A tyrosine, set between an isoleucine and a proline in a loop, is the landmark of this site on an HMA domain-containing protein from Mycoplasmatota. Neighboring loops, helices and strands complete the surface.

The target sequence is: MSTVYLRCKGIYPAGCVTAIEHVLYRQGITHFEYDVANKHAKVVFDENIVTVDQMLKKIREIGYDAEVAGLDEKDEW

The binder, an antibody Fv, starts as: VH: QVQLQQSGAELVKPGASVKLSCKASGYDIDESIIQWVKQRPGQGLEWIGEIIPALDLTNYNQKFKGKATLTVDTSSSTAYMQLSSLTSEDSAVYYCANVGPNGIYWGQGTTLTVSS VL: DVVMTQTPLSLPVSLGDQASISCRSSQSLEDSNGDTYLHWYLQKPGQSPKLLIYKVSNRFSGVPDRFSGSGSGTDFTLKISRVEAEDLGVYFCSQSLELPVTFGGGTKLEIK

Folding the sequences together gives this model.
């Protein structure tokens, strides 16, 4: 399991967090949590199911934009 | 080139429903967000809501819940807005707009007149 | 909802004049990255709105350099350095940070 932090960008970030949550759960992520204080989304995922590049590509394909705000090292299992 | 072609002017009676269309060309409608905006004569712009075709997901301004219904037919590259239980307050020009990474583009608008 | 307030409502000018339009938001339009989601549109008579300026100061493709935007936080300005006949119409500011998207009430730029 790995963790990535994403933040919305582009011209039109309104509704982006909600859209990202929907698209990422459809891609098979494990957990989504928005951190209001830091203005980024915490995403927990299995790298064998979805990659960060696939997440960003799909977010852009639906008309939003996002970027990596930070990465945790993947969990040792 | 991104283009949004909206359906023609409508003259309808109070209490009826109408379905306005917005046909996209020059890009894949699945790769955008389609928004709808109301403009009454001499008044500002009101955001009605949006549809994200790739997710089949809609977000509505609370003021328009129950009034407007947004749908999309991706095979025809056409977004739709149905307005129900029409009153004179619904008389306006209605715009669709494409929002994507390359900018924001508006259709030409559809004039709706609700008259007894 | 984020309230957008424009002044003036009507701005009569002579061709060649400088014009200045103010827009204020009820809350900050800045995100945590320092980006500010304030945009300007022009709606010419009989036309749909067209994007002029995005994210405060960036001119959209094809927009003449006589248009400039400035501001931060909640207070924003659109300037036209030399008004031409093609600039006449109604100017709207808009925010795209939070849903619902909201617009200013408009400023009509007209010949006096």
């Amino acid at each position: 399991m790995s963790t990535v932090y994403l933040r919305c960008k582009g011209i039109y970030p309104a509704g982006c967090v909600t859209a990202i949550e929907h698209v990422l759960y459809r891609q098979g992520i494990t957990h989504f949590e928005y951190d209001v204080a830091n203005k980024h989304a915490k995403v927990v995922f299995d790298e064998n199911i979805v990659t960060v590049d696939q997440m960003l590509k799909k977010i852009r394909e639906i008309g939003y934009d996002a970027e990596v705000a930070g990465l945790d090292e993947k969990d040792e299992w | 080139q991104v283009q949004l072609q909206q359906s023609g002017a409508e003259l309808v009676k109070p209490g009826a429903s109408v379905k306005l269309s917005c046909k996209a060309s020059g890009y894949d409608i699945d790769e955008s967000i389609i928004q709808w905006v109301k403009q009454r004569p001499g008044q500002g712009l009101e955001w009605i809501g949006e549809i994200i075709p790739a997710l089949d997901l809609t977000n509505y301004n609370q003021k328009f819940k129950g009034k407007a219904t947004l749908t999309v037919d991706t095979s025809s590259s056409t977004a739709y807005m149905q307005l129900s239980s029409l009153t004179s307050e619904d008389s306006a020009v209605y715009y669709c707009a494409n929002v994507g990474p390359n900018g924001i583009y508006w259709g030409q608008g559809t004039t709706l007149t609700v008259s007894s | 909802d984020v309230v957008m307030t424009q002044t003036p409502l009507s701005l009569p000018v002579s061709l060649g004049d400088q014009a200045s339009i103010s827009c204020r938001s009820s809350q900050s339009l800045e995100d945590s990255n320092g980006d500010t989601y304030l945009h300007w549109y022009l709606q010419k008579p009989g036309q749909s709105p067209k994007l002029l300026i995005y994210k405060v100061s960036n001119r959209f493709s094809g927009v003449p350099d006589r248009f400039s935007g400035s501001g931060s936080g909640t207070d924003f300005t659109l300037k036209i350095s030399r008004v031409e006949a093609e600039d006449l119409g109604v100017y709207f500011c808009s925010q795209s940070l939070e849903l619902p998207v909201t617009f200013g009430g408009g400023t009509k730029l007209e010949i006096k």

All structures and outcomes here come from computational prediction and assessment of the interface, and none is measured. Binder residues are marked HC (heavy chain) or LC (light chain) and numbered sequentially along each chain, while unmarked residues belong to the target. Each round modifies the current lead, initially the starting design, and is compared with it.

What happens on changing HC Ser32 to Ala, HC Pro101 to Thr and HC Gly103 to His? The serine, in CDR-H1, grazes Glu61, Ile62 and Gly63. In CDR-H3, the proline brushes Arg60 and Gly63, and the glycine brushes Ile11. Predicted binding is weaker, and no reliable complex emerges. Proline and glycine strongly influence backbone shape, so replacing both may distort CDR-H3.

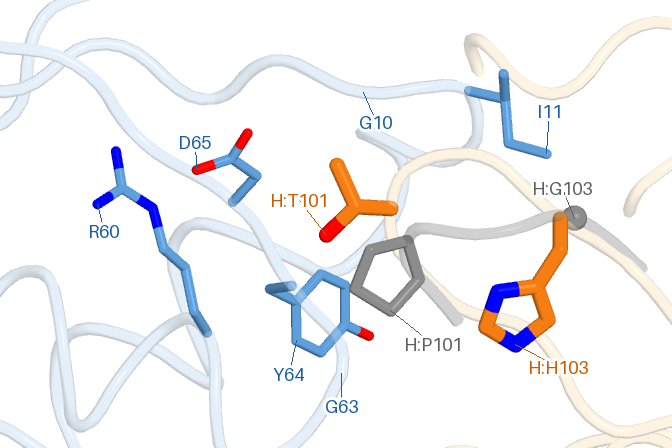
HC Pro101 to Thr and HC Gly103 to His near Ile11 and Gly63, with old side chains gray, new ones orange and target residues blue. The close-ups each come from a single predicted structure, whose polar contacts are dashed; only those that persist from model to model count as bonds in the text.

How does LC Ser96 to Met fare? This CDR-L3 serine rests against Tyr12, hydrogen bonds to the Ile11 backbone and shares a backbone hydrogen bond with Ala14. Predicted binding is about the same, so the serine stays. Methionine keeps the Tyr12 contact without those bonds, and LC Leu99 now reaches Tyr12 too, so nonpolar packing may offset the loss.

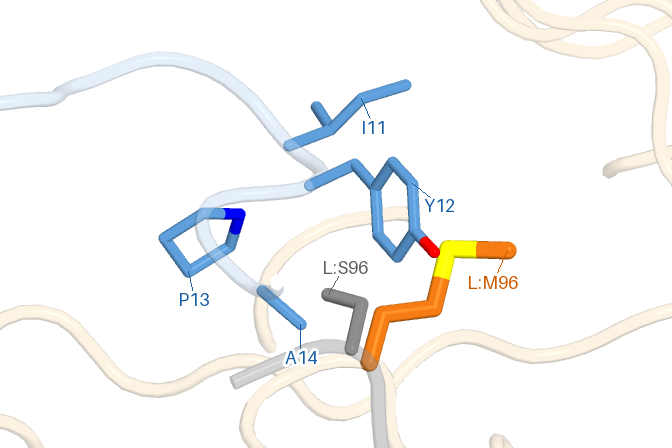
LC Ser96 to Met beside Ile11, Tyr12, Pro13 and Ala14.

What follows from HC Asp56 to Trp, HC Ile104 to Phe and LC Leu99 to Asn? The CDR-H2 aspartate has no consistent target contact, the CDR-H3 isoleucine skims Ile11, and the CDR-L3 leucine lies against Ala14. The combination weakens predicted binding and leaves the binder's placement uncertain. Either the added aromatic bulk or a polar amide beside the Ala14 methyl group could be responsible.

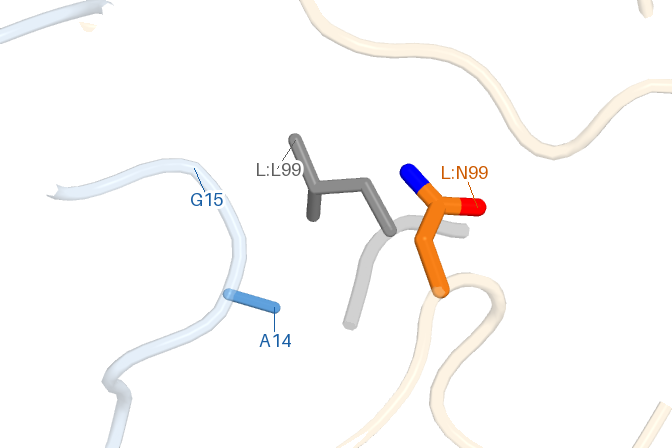
LC Leu99 to Asn near Ala14 and Gly15.

What about LC Tyr37 to Phe, LC Tyr54 to Phe and LC Leu97 to Met? The first tyrosine, in CDR-L1, meets Ile11 and Pro13, and the second, in the framework, meets Ile11. The CDR-L3 leucine only grazes Pro13 and Ala14. Predicted binding is weaker, with no dependable arrangement to inspect. These substitutions look conservative, but a tyrosine hydroxyl or the leucine's shape may support the surrounding structure.

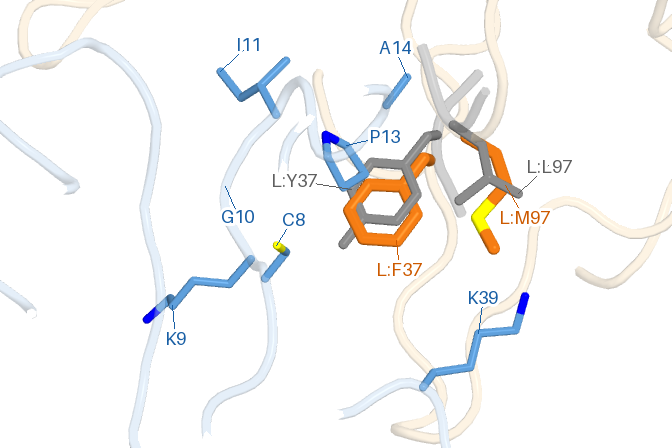
LC Tyr37 to Phe and LC Leu97 to Met around Ile11, Pro13 and Ala14.

How does the interface respond to HC Glu31 to Ser, HC Leu55 to Phe and HC Val99 to Ile? The CDR-H1 glutamate touches Glu61 and the CDR-H3 valine touches Tyr12. The leucine, in CDR-H2, nestles among the helical residues Ala19, His22, Val23, Arg26 and Ile62. This round gives weaker predicted binding and an unsettled complex. The larger side chains may crowd the helices or Tyr12.

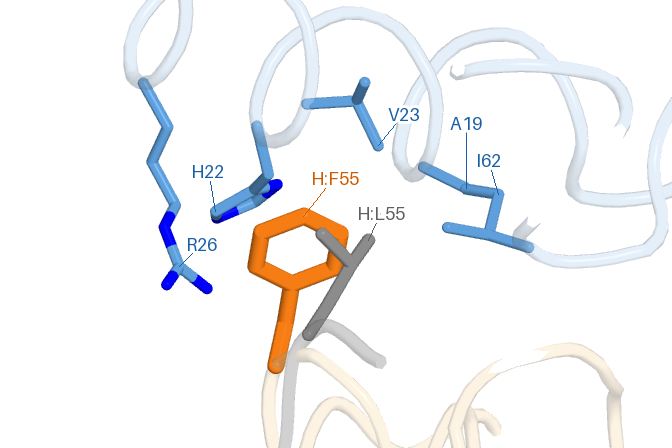
HC Leu55 to Phe among Ala19, His22, Val23, Arg26 and Ile62.

What comes of LC Ser32 to Val, LC Tyr54 to Met and LC Ser96 to Leu? The original residues contact Lys39, Ile11 and the Tyr12 loop, respectively. Predicted binding hardly changes, and the current lead is kept. Valine touches Asn38 instead, methionine still covers Ile11, and leucine meets Tyr12 without serine's hydrogen bonds. LC Leu99 again reaches Tyr12, suggesting another even trade of polar contact for packing.

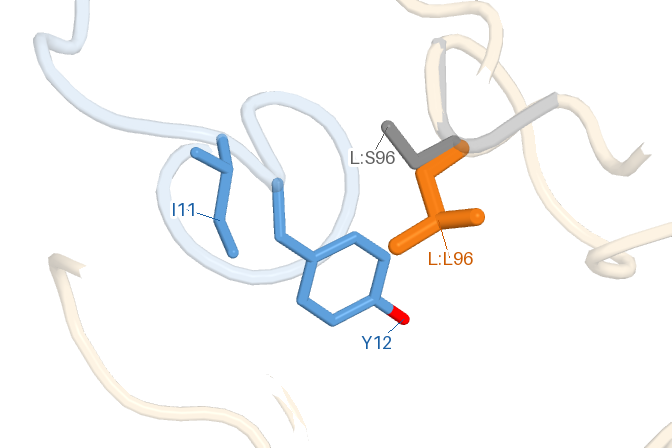
LC Ser96 to Leu beside Ile11 and Tyr12, with the old binder superimposed on the new pose.

Where do HC Asp30 to Tyr, HC Leu55 to Val and HC Gly100 to His take the design? The aspartate lightly contacts Glu61 and Ile62, the leucine sits against the helices, and the glycine skirts Gly63. Binding is predicted to be weaker, and the partners cannot be placed with confidence. Valine may be too short for the helical patch, though the bulk added elsewhere could matter as much.

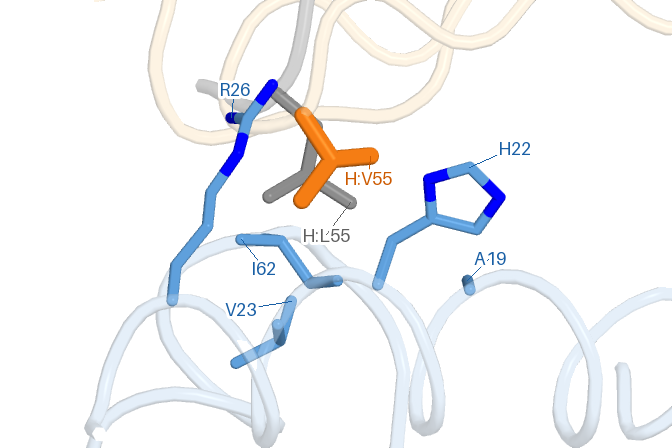
HC Leu55 to Val facing Ala19, Val23 and Ile62.

What does HC Leu57 to Ser do alone? This CDR-H2 leucine leans on His22. It takes only this substitution to weaken predicted binding, and no trustworthy pose remains. A small polar serine probably cannot cover the histidine ring as a longer nonpolar side chain does.

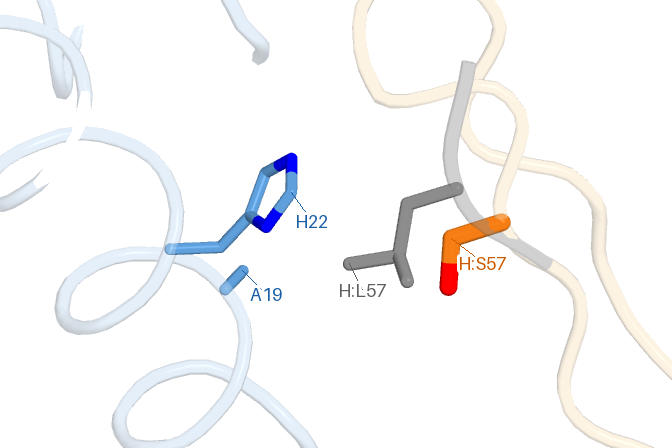
HC Leu57 to Ser near Ala19 and His22.

How do HC Ser32 to Glu, HC Leu55 to Lys and HC Leu57 to His work together? The serine lies close to Glu61, and both leucines contact the helical patch around His22. The result is weaker predicted binding, without a reliable geometry. Glutamate might repel Glu61, while the other substitutions bring polarity to a patch that appears to prefer hydrocarbon.

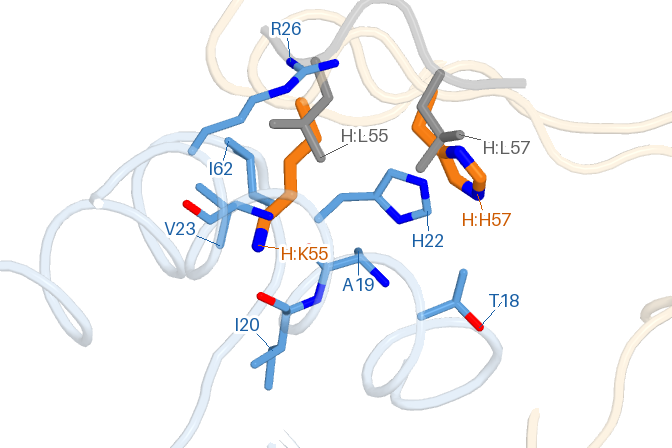
HC Leu55 to Lys and HC Leu57 to His near His22, Val23 and Arg26, with the variant superimposed on the earlier pose.

What if HC Leu57 to Met is paired with LC Ser96 to Val? The leucine contacts His22, while the serine touches Tyr12 and bonds to the backbones of Ile11 and Ala14. Predicted binding is much stronger, and this becomes the current lead. Methionine reaches Thr18 and Ala19 as well as His22. Valine gives up the Ile11 bond but keeps both the Tyr12 contact and the Ala14 backbone bond. Better packing at either position could explain the gain.

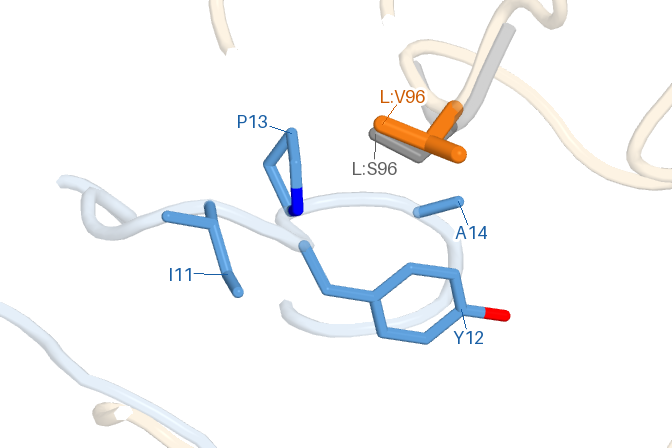
LC Ser96 to Val beside Ile11, Tyr12 and Ala14.

What is the effect of HC Ser32 to Gly? In the current lead, this serine just brushes Ile62 and Gly63. The substitution strengthens predicted binding and is carried forward. Glycine forms a hydrogen bond between its backbone and that of Glu61. Having no side chain probably lets CDR-H1 adopt a shape less available to serine, alanine or glutamate.

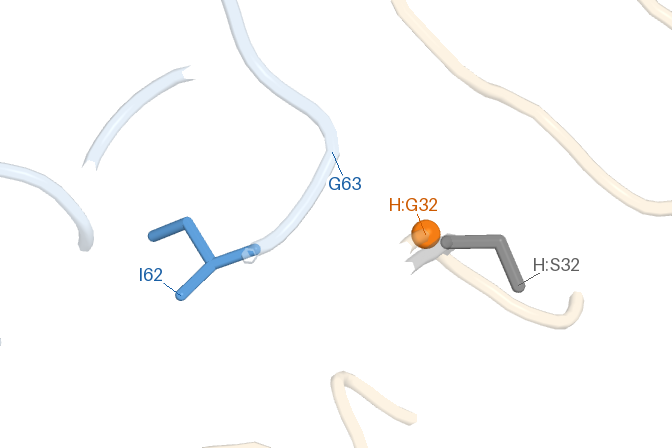
HC Ser32 to Gly next to Ile62 and Gly63.

How does HC Leu55 to Gln compare? The leucine now rests on Ala19, Val23 and Arg26. Predicted binding becomes far weaker. Glutamine hydrogen bonds to His22 and touches Val23 and Ile62, but loses Ala19 and Arg26. Hydrogen bonds from HC Ala54 to Arg26 and LC Lys55 to Gly10 also disappear. The new bond apparently cannot make up for these losses and for leucine's nonpolar fit.

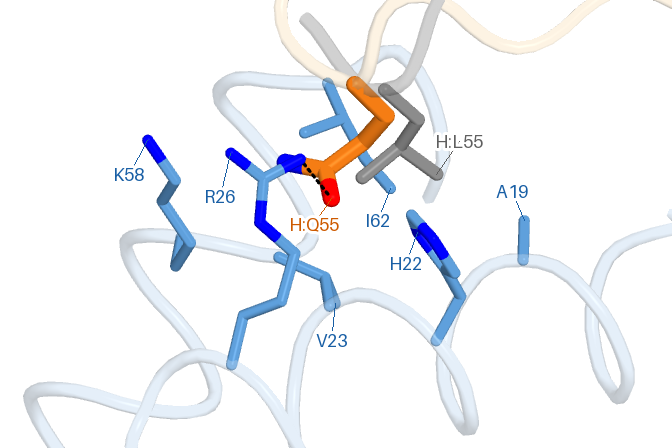
HC Leu55 to Gln among Ala19, His22, Val23, Arg26 and Ile62.

What happens with LC Tyr37 to Arg, where the tyrosine lies against Pro13? Much weaker predicted binding follows, and the complex is poorly defined. Aromatic rings pack well on proline, whereas arginine brings a long, charged side chain that may be hard to accommodate near Lys9 and its loop.

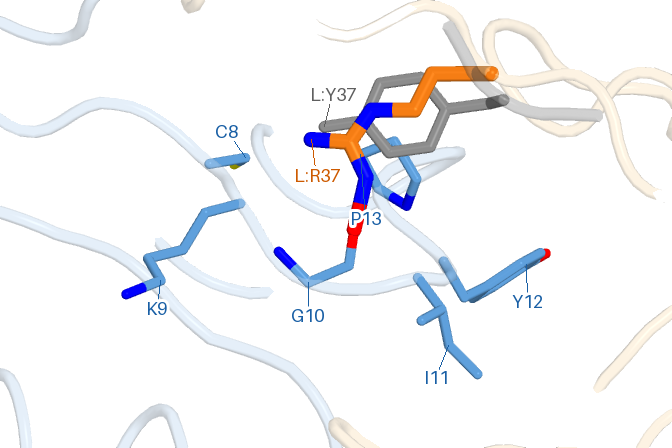
LC Tyr37 to Arg beside the stretch from Cys8 to Pro13.

What results from HC Ile33 to Arg, HC Met57 to Leu and LC Val96 to Asn? The CDR-H1 isoleucine contacts Tyr12, Gly63 and Tyr64, the methionine meets His22, and the valine engages Tyr12 and Ala14. Predicted binding is far weaker, so the current lead stands.

Arginine nevertheless hydrogen bonds to Tyr64 and the backbones of Tyr12 and Gly63, and asparagine adds a bond to the Ile11 backbone. Meanwhile, HC Gln35 and HC Glu50 lose their bonds to Tyr12, and leucine only grazes Ala19. These mixed changes do not clearly explain so large a drop.

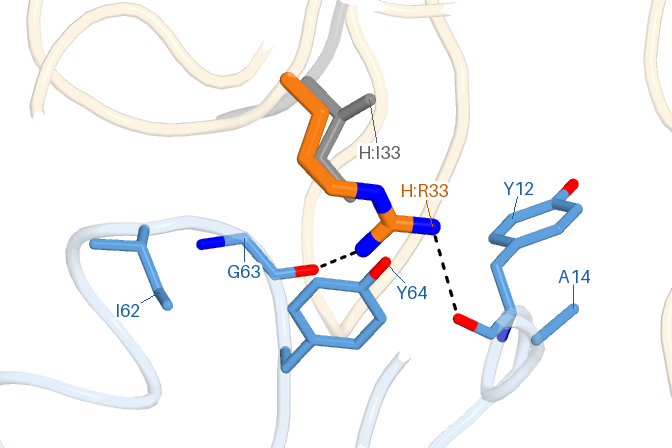
HC Ile33 to Arg near Tyr12, Gly63 and Tyr64.

And if HC Ile33 to Arg and HC Met57 to Leu come with HC Gly103 to Thr instead? The isoleucine and methionine start with the same contacts, and the glycine skims Ile11. This time predicted binding is stronger, and all three substitutions enter the current lead.

Arginine again bridges Tyr12, Gly63 and Tyr64, and leucine holds on to His22. Threonine itself hardly meets Ile11, but HC Pro101 gains a backbone bond with that residue and HC Ile104 reaches Tyr12, suggesting that CDR-H3 settles differently. The contrast with the previous round could come from adding threonine, keeping LC Val96, or both.

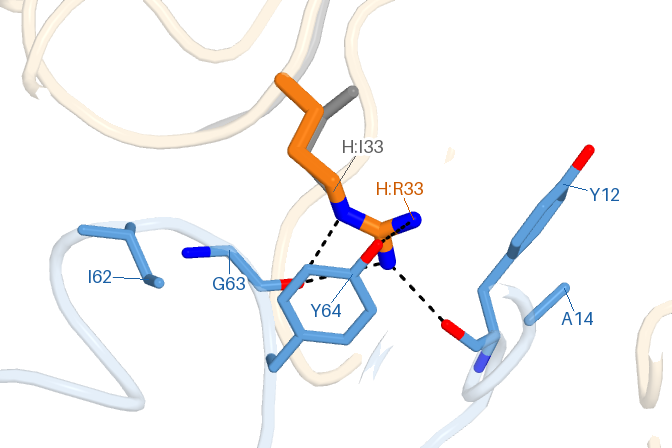
HC Ile33 to Arg with Tyr12, Ala14, Ile62, Gly63 and Tyr64.

What do HC Arg33 to Thr, LC Val96 to Leu and LC Val101 to Gly bring? The arginine links the Tyr12 and Tyr64 loops, and both CDR-L3 valines touch Tyr12. Predicted binding weakens sharply. Threonine retains only packing against Tyr64, glycine makes no lasting contact, and leucine preserves valine's interactions. Losing the arginine bridge and some of the enclosure around Tyr12 is a plausible cause.

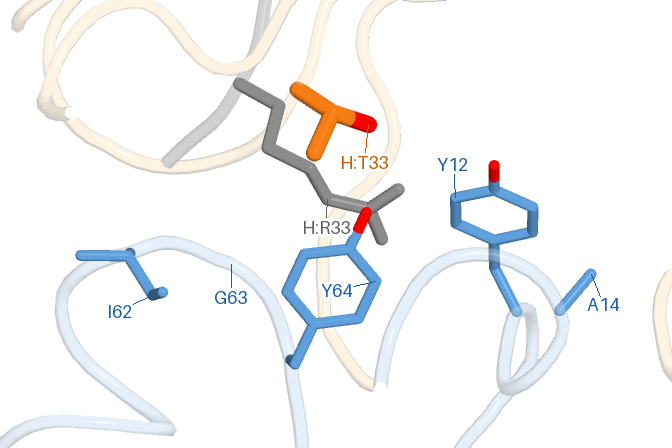
HC Arg33 to Thr near Tyr12, Gly63 and Tyr64.

How much does HC Asn102 to Pro matter? This CDR-H3 asparagine makes only glancing contact with Gly10, Ile11 and Asp65. Binding is predicted to be much weaker. Proline still grazes Ile11, but neighboring HC Pro101 loses its backbone bond there. Consecutive prolines probably restrict the loop, and the new one also removes a backbone NH, so even a lightly contacting position can matter through its backbone.

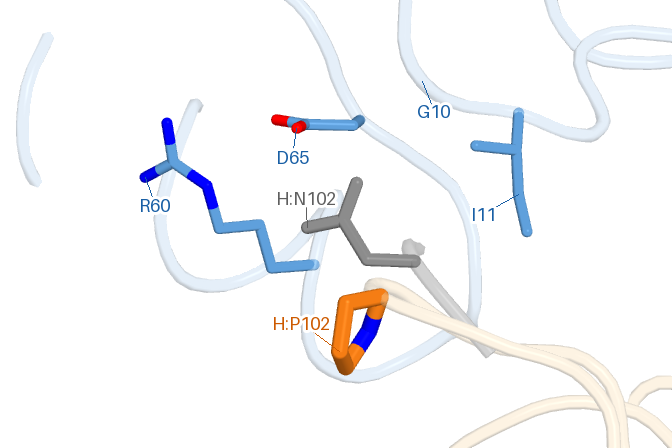
HC Asn102 to Pro near Gly10, Ile11 and Asp65.

How do LC Tyr37 to Ser, LC Val96 to Asn and LC Val101 to Leu fare? The tyrosine contacts Pro13, both valines contact Tyr12, and LC Val96 shares a backbone bond with Ala14. Predicted binding is stronger, and the substitutions are kept.

Asparagine lies against Tyr12 and Pro13, preserves the backbone bond and adds its own to the Ala14 backbone. Serine and leucine merely brush Pro13 and Ala14, respectively, while LC Asn33 gains a bond to the Cys8 backbone. Since LC Asn96 also appears in a much poorer variant, its value probably depends on its neighbors.

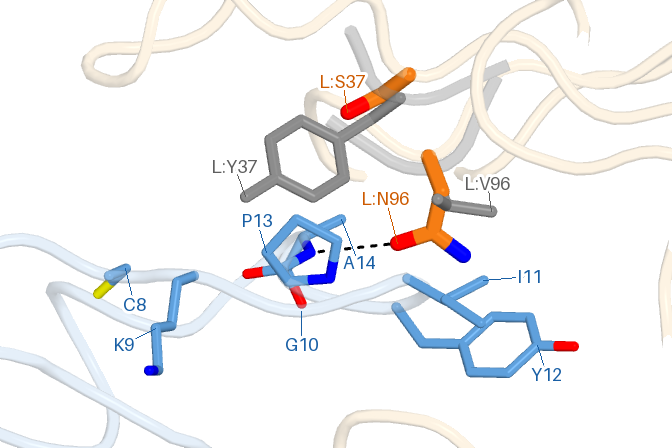
LC Val96 to Asn and LC Tyr37 to Ser along the stretch from Cys8 to Ala14.

This design is the best overall, with a confidently modelled interface and far stronger predicted binding than the start. It differs from the start by HC Gly32, HC Arg33, HC Thr103, LC Ser37, LC Asn96 and LC Leu101.

Its sequence is: VH: QVQLQQSGAELVKPGASVKLSCKASGYDIDEGRIQWVKQRPGQGLEWIGEIIPALDLTNYNQKFKGKATLTVDTSSSTAYMQLSSLTSEDSAVYYCANVGPNTIYWGQGTTLTVSS VL: DVVMTQTPLSLPVSLGDQASISCRSSQSLEDSNGDTSLHWYLQKPGQSPKLLIYKVSNRFSGVPDRFSGSGSGTDFTLKISRVEAEDLGVYFCSQNLELPLTFGGGTKLEIK

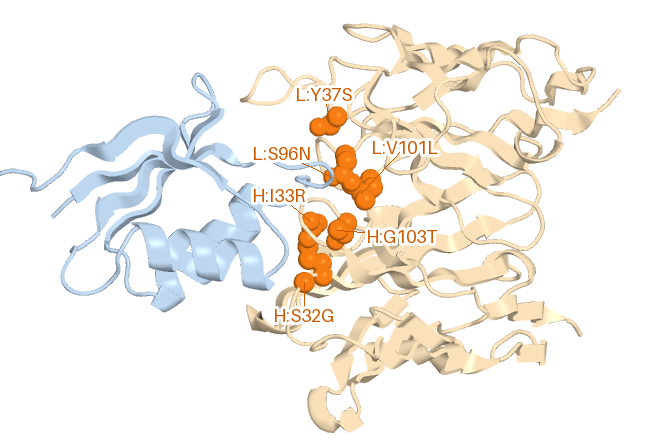
The whole final complex, with the target pale blue, the binder pale orange and side chains that differ from the start as orange spheres.

The predictions favor a binder that surrounds Tyr12 and hydrogen bonds to the backbone of its loop. Nonpolar HC Val99 and HC Ile104 meet the tyrosine, while HC Pro101, HC Asn102 and LC His39 engage the Ile11 backbone. At LC position 96, the best designs use a compact valine or, with suitable neighbors, asparagine, touching Tyr12 while keeping the Ala14 backbone bond. In CDR-H1, the predictions favor glycine at HC position 32 for backbone pairing with Glu61 and, in a compatible setting, arginine at HC position 33 to link Tyr12 with Gly63 and Tyr64.

Against the helices, they favor medium-sized aliphatic side chains: leucine at HC position 55, and leucine or methionine at HC position 57. They disfavor polar replacements there, arginine at LC position 37 and proline at HC position 102. Extra hydrogen bonds alone do not ensure stronger predicted binding, and seem most useful when the helical packing and a suitable CDR-H3 shape are preserved.